A proline, set in the Cys-Pro-Tyr-Cys motif at the start of a helix, is the landmark of this site on a thioredoxin domain-containing protein from Chitinophagaceae. The partner is an 84-residue minibinder. All structures and binding effects here are computed, not measured.

Target sequence: MGCNDHLAKLKTGKEGQVLPRVNLLLMDSTTQINTSNIPIGKPIVIFLFSPYCPYCQAQTREIIDKQAELSEIRFYMVSAFPISTLKEYYKMFNLEKYPNITVAQDKQGFFRTYLNPPGFPYQAIYGRDKKLLYAFLGIVKLDNIKDFISQ

Starting binder: DIQGPLSFPIKHGDYKYGVRAEPESPNKLVLVFSRIPKDTLDYKKAKYYKVVLPLKKAKTKKEYKKQVKELAKKAVKIIEKKEQ

That proline is the target's P54. Binder strands cover it and the neighboring S50 to Q57, while a binder loop reaches the target's helical residues R61, I64, M92 and F93. Each mutant is made from, and compared with, the best design so far, called the incumbent.

K50E, on the binder's fourth strand, has an unfavorable predicted effect on binding. Neither lysine nor glutamate keeps a steady hold on the target, so the contacts do not explain the cost of reversing this charge.

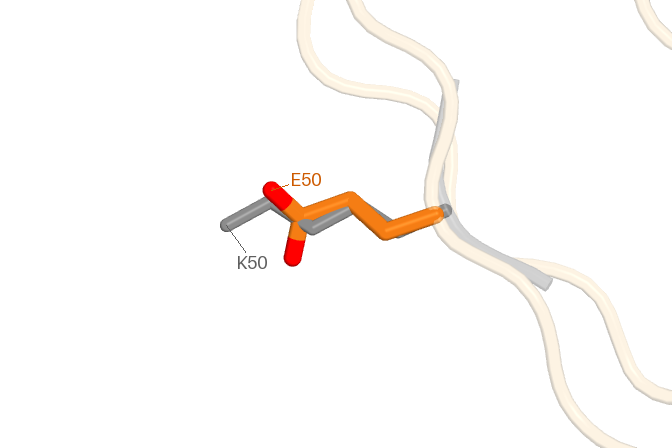
K50E, with no target residue near enough to draw; close-ups show old side chains in gray, new ones in orange and target residues in blue. Throughout, dashed lines are the polar contacts of just the one model drawn; the text counts only contacts that most of the models share.

R20S is predicted to impair binding. On the second strand, arginine lies against the target's C53 and Y55, whereas serine reaches only C53. Binder S34 gains contact with target P54, but this apparently cannot replace a long side chain covering the tyrosine ring.

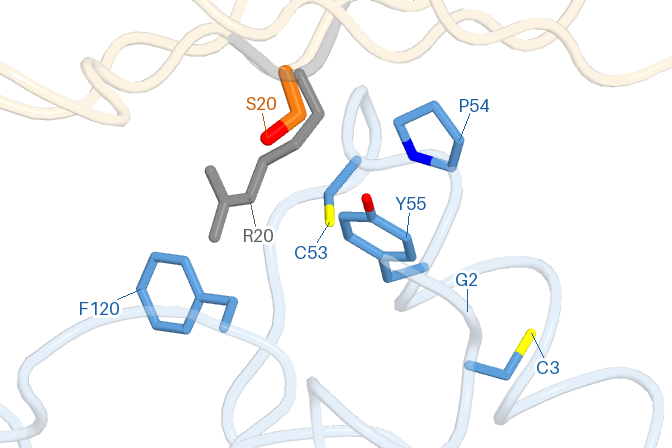
R20S beside target C53, P54 and Y55.

The V19K, D42A, Y48H mutant is modelled as a much weaker binder, with no reliable placement on the target. In the incumbent, V19 makes a backbone hydrogen bond with target Y52, D42 grazes target M92, and Y48 covers target P54 while hydrogen-bonding to Q57. Either strand replacement could disturb this region, but their effects cannot be separated.

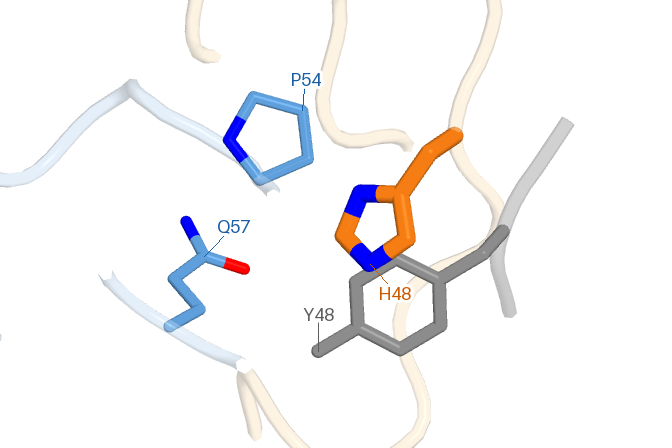
Y48H beside target P54 and Q57.

With R20H, V32A and L41K, predicted engagement is sharply reduced, and the pose becomes uncertain. Binder R20 and V32 had together covered target C53, P54 and Y55, while the loop's L41 rested on target E88 and K91. Shortening two side chains and charging a third may remove too much packing at once.

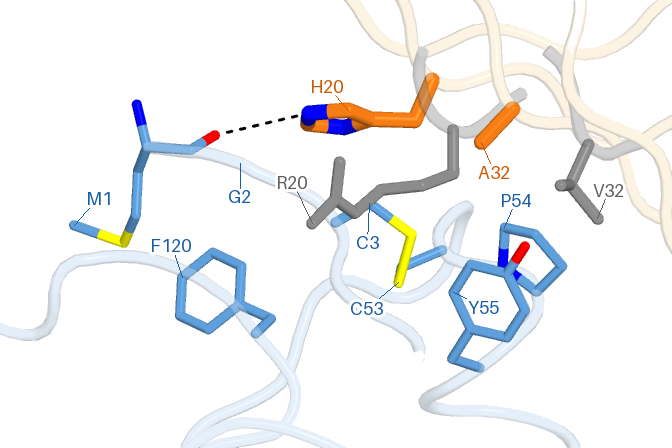
R20H and V32A near target C53, P54 and Y55.

Together, S7T, I36L and Y48F are predicted to help binding. On the first strand, threonine preserves the hydrogen bond to target S50 and, one methyl group larger, also packs against S50 and C53. L36 still meets target M92. F48 stays on target P54 but gives up the hydrogen bond to Q57, which is evidently dispensable here. Elsewhere, binder S34 gains contact with target P54, and Y43 hydrogen-bonds to target D65. The credit cannot be divided, and all three replacements enter the incumbent.

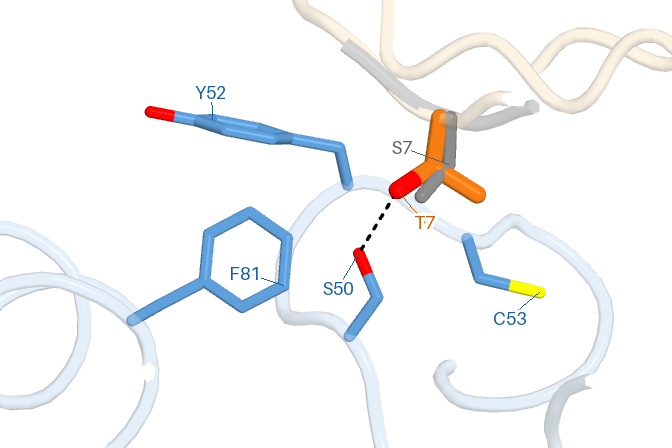
S7T beside target S50, Y52 and C53.

Computed engagement falls steeply with T7M and L41Y. Methionine extends to target F120 but has no hydroxyl to bond with S50. Tyrosine settles on target E88 and K91, where leucine had only brushed K91 and M92. The added packing may be poor payment for the lost hydrogen bond, although either replacement could be responsible.

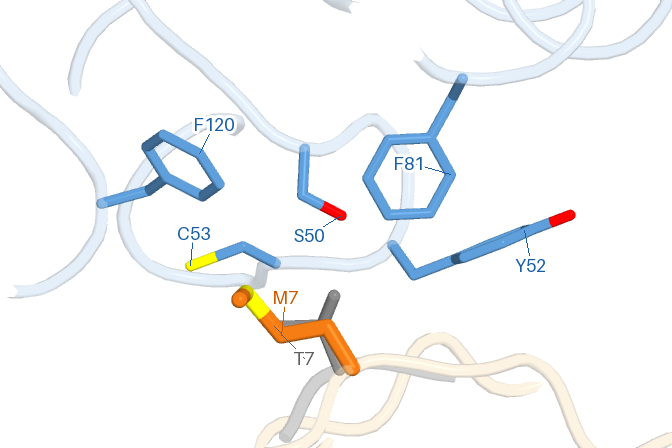
T7M among target S50, C53 and F120.

The predicted effect of R20S, V32A and L41K is unfavorable. Serine forfeits arginine's packing on target C53 and Y55, along with the hydrogen bond it now makes to the F120 backbone. Alanine keeps target Y55 but leaves P54, and lysine only skims target M92. Binder T7 and Y43 also lose some packing. The result agrees with that of R20S alone.

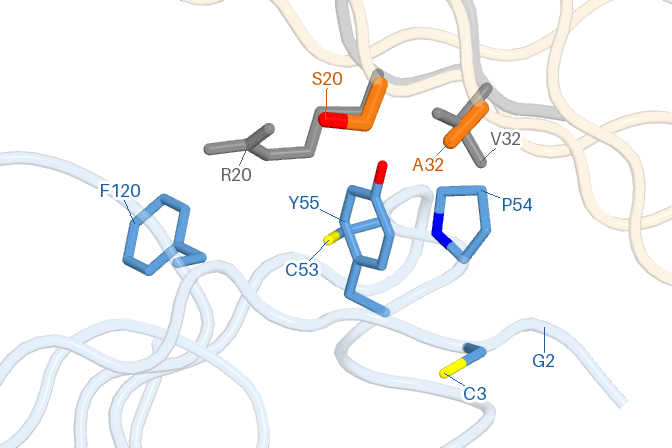
R20S and V32A near target C53, P54, Y55 and F120.

The V32A, L36V, K44I mutant is expected to bind less well. Alanine again gives up target P54, the shorter V36 still reaches target M92, and isoleucine loses lysine's glancing contact with target R61. Binder L41 gains target E88, but Y43 no longer bonds to D65. Several small losses may be adding up.

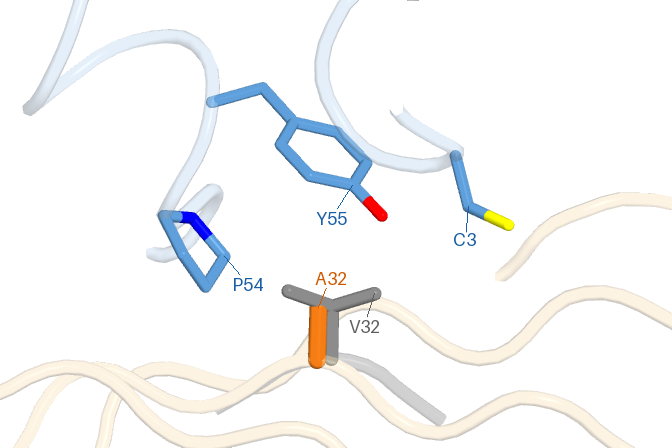
V32A beside target P54 and Y55.

The V32A, A46L mutant is modelled as a stronger binder. Position 32, on the third strand, retains only target Y55. In the loop, however, leucine reaches target M92 and F93, where alanine made no steady contact. Binder L41 and F48 also broaden their packing. Placing a hydrophobic side chain on this nonpolar patch is the likeliest source of the gain, though neither replacement is tested alone. Both are carried forward.

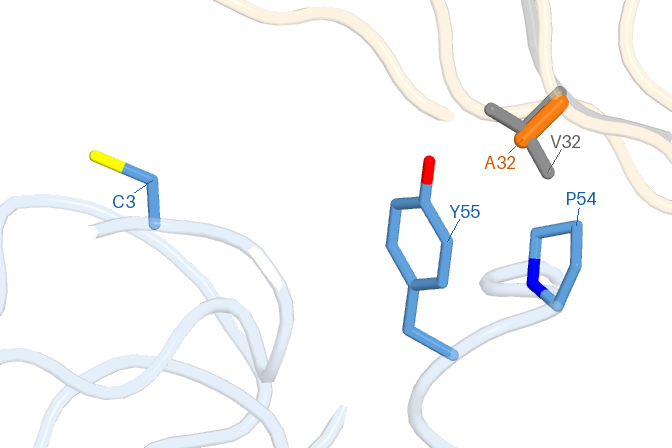
V32A next to target P54 and Y55.

With S34G and L46M, predicted engagement is greatly reduced. Glycine has no side chain to supply serine's packing on target P54 or its hydrogen bond to Q57. The flexible methionine leaves target M92 and F93 for Q57 and R61, and binder R20 loses its bond to target F120. Both parts of the interface thus give something up.

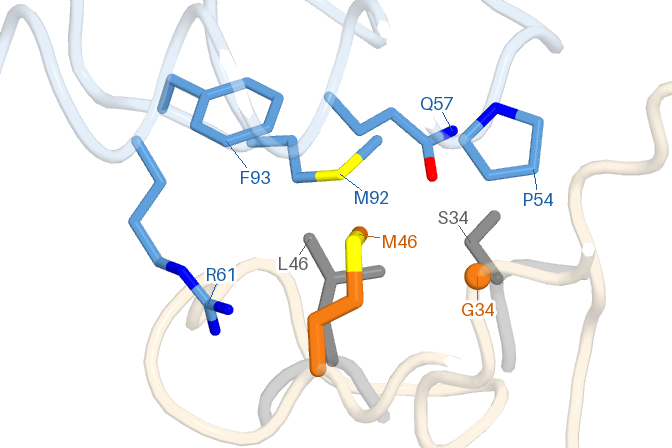
S34G and L46M among target P54, Q57, R61, M92 and F93.

T7W, S34V and Y43Q are predicted to hinder binding severely, and no dependable complex emerges. The first two remove hydroxyls that bonded to target S50 and Q57. The third removes a ring that spanned target R61, I64, M92 and F93 and bonded to D65. Any of these losses, or tryptophan's bulk, could matter.

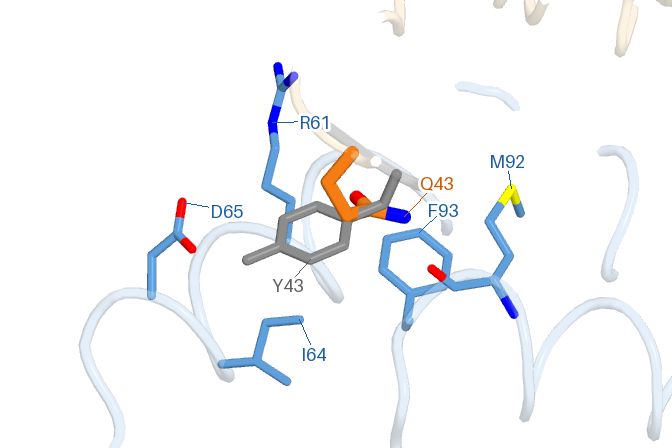
Y43Q, laid onto the incumbent's pose, near target R61, I64, D65, M92 and F93.

Modelled engagement wanes sharply with F8M, R20E and A32V. Position 8 hardly meets target Y52 with either side chain, and valine regains target P54. Glutamate keeps target Y55 and picks up C3 and P54, but loses C53 and cannot donate arginine's hydrogen bond to the F120 backbone. Binder T7 also loses its bond to target S50. The charge reversal is a plausible, unproven cause.

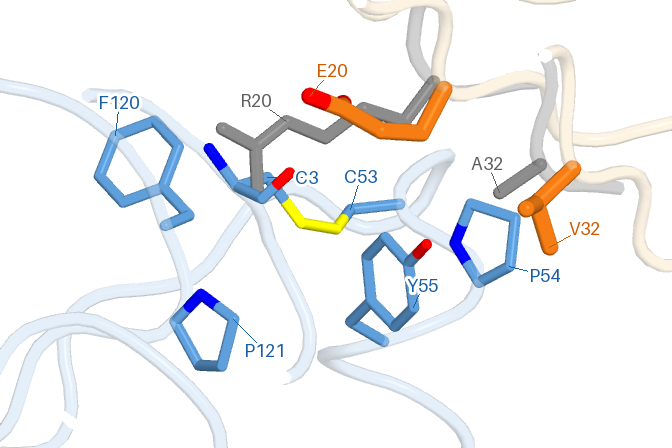
R20E and A32V near target C53, P54, Y55 and F120.

A32M, D42N and F48I have a strongly unfavorable computed effect. Methionine adds no partner beyond target Y55, and asparagine loses a marginal touch on target M92. Phenylalanine had spread across target P54, Q57, A58 and R61, whereas isoleucine reaches only P54. Binder Y43 and L46 also come away from target M92, suggesting that a broad ring at 48 helps seat the loop.

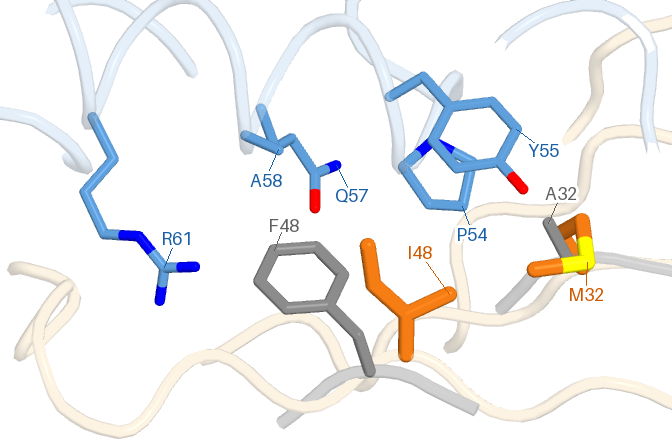
F48I and A32M along target P54, Y55, Q57, A58 and R61.

Predicted binding is badly impaired by F8Y, A32V and F48R, which leave the pose unresolved. Position 8 was peripheral, and earlier incumbents accommodated V32. Suspicion therefore falls on the arginine, which replaces a well-packed ring and could bring positive charge close to target R61.

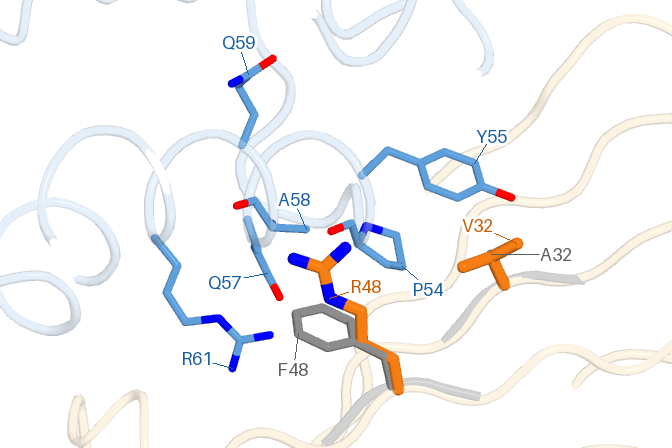
F48R and A32V, laid onto the incumbent's pose, near target P54, Y55, A58 and R61.

K50E, made on the present incumbent, is modelled as strengthening binding and is retained. Lysine only brushed target Y55, whereas glutamate accepts a hydrogen bond from it, and binder L41 gains contact with target E88. The same replacement was unfavorable in the starting design, where it found no partner. The intervening changes may have brought the tyrosine within reach.

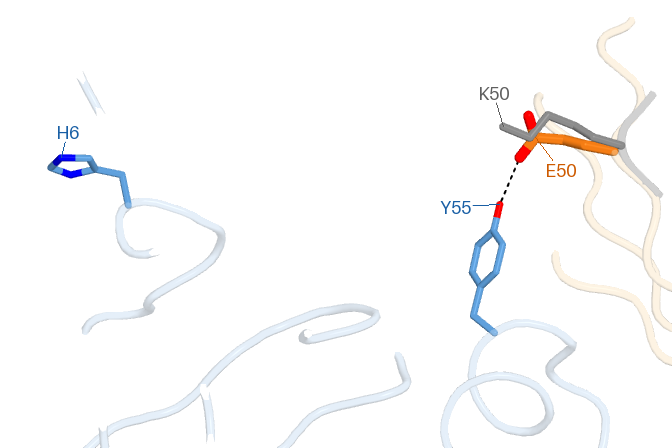
K50E beside target H6 and Y55.

G18L greatly reduces predicted engagement. On the second strand, glycine sits lightly against target Y52 and P54. Leucine packs on Y52, but binder T7 shifts toward that residue too, losing its hydrogen bond to target S50 and its packing on S50 and C53. The glycine probably leaves the room needed for a close approach.

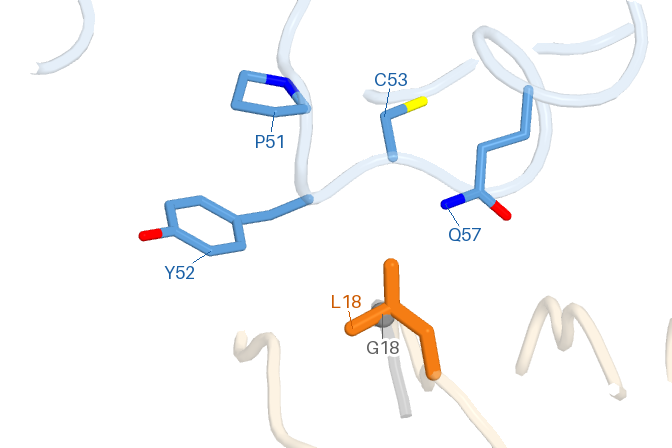
G18L beside target P51, Y52 and C53.

A32G is predicted to hinder binding. In this incumbent, alanine's methyl group rests on both P54 and Y55 of the target, and glycine scarcely reaches either. New contacts from binder V30 and E50 to the target's N-terminus apparently do not compensate. Glycine may also destabilize the strand.

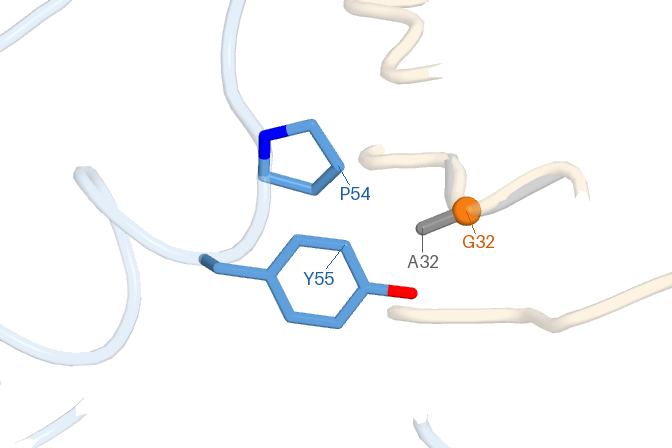
A32G beside target P54 and Y55.

The best design overall carries S7T, V32A, I36L, A46L, Y48F and K50E. It has a confidently modelled interface and is predicted to bind far better than the starting design.

Final binder: DIQGPLTFPIKHGDYKYGVRAEPESPNKLVLAFSRLPKDTLDYKKLKFYEVVLPLKKAKTKKEYKKQVKELAKKAVKIIEKKEQ

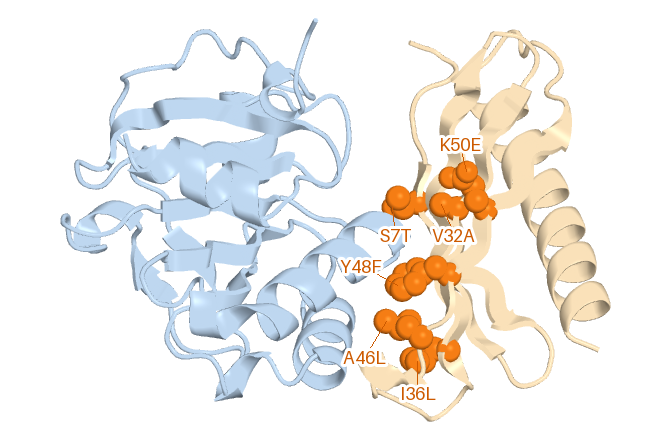
The final complex, with the target pale blue, the binder pale orange and side chains that differ from the start as orange spheres.

Around the target's proline, the predictions favor a close fit. Small hydroxyl-bearing residues at binder positions 7 and 34 bond to target S50 and Q57, and glycine at 18 leaves space beside the backbone pairing of binder V19 with target Y52. Arginine at 20 covers target C53 and Y55 and bonds to the F120 backbone. Position 32 suits a small nonpolar side chain, and 48 an aromatic ring lying along the target helix from P54 to R61. Glutamate at 50 is favored where it can reach target Y55.

At the target's M92 and F93, the predictions favor hydrophobic cover from binder Y43 and L46, with L41 alongside. Single replacements argue against bulk at 18, serine at 20 and glycine at 32. Combined replacements argue, less directly, against removing the hydroxyls at 7 and 34 or the rings at 43 and 48, and against adding contacts that displace these anchors.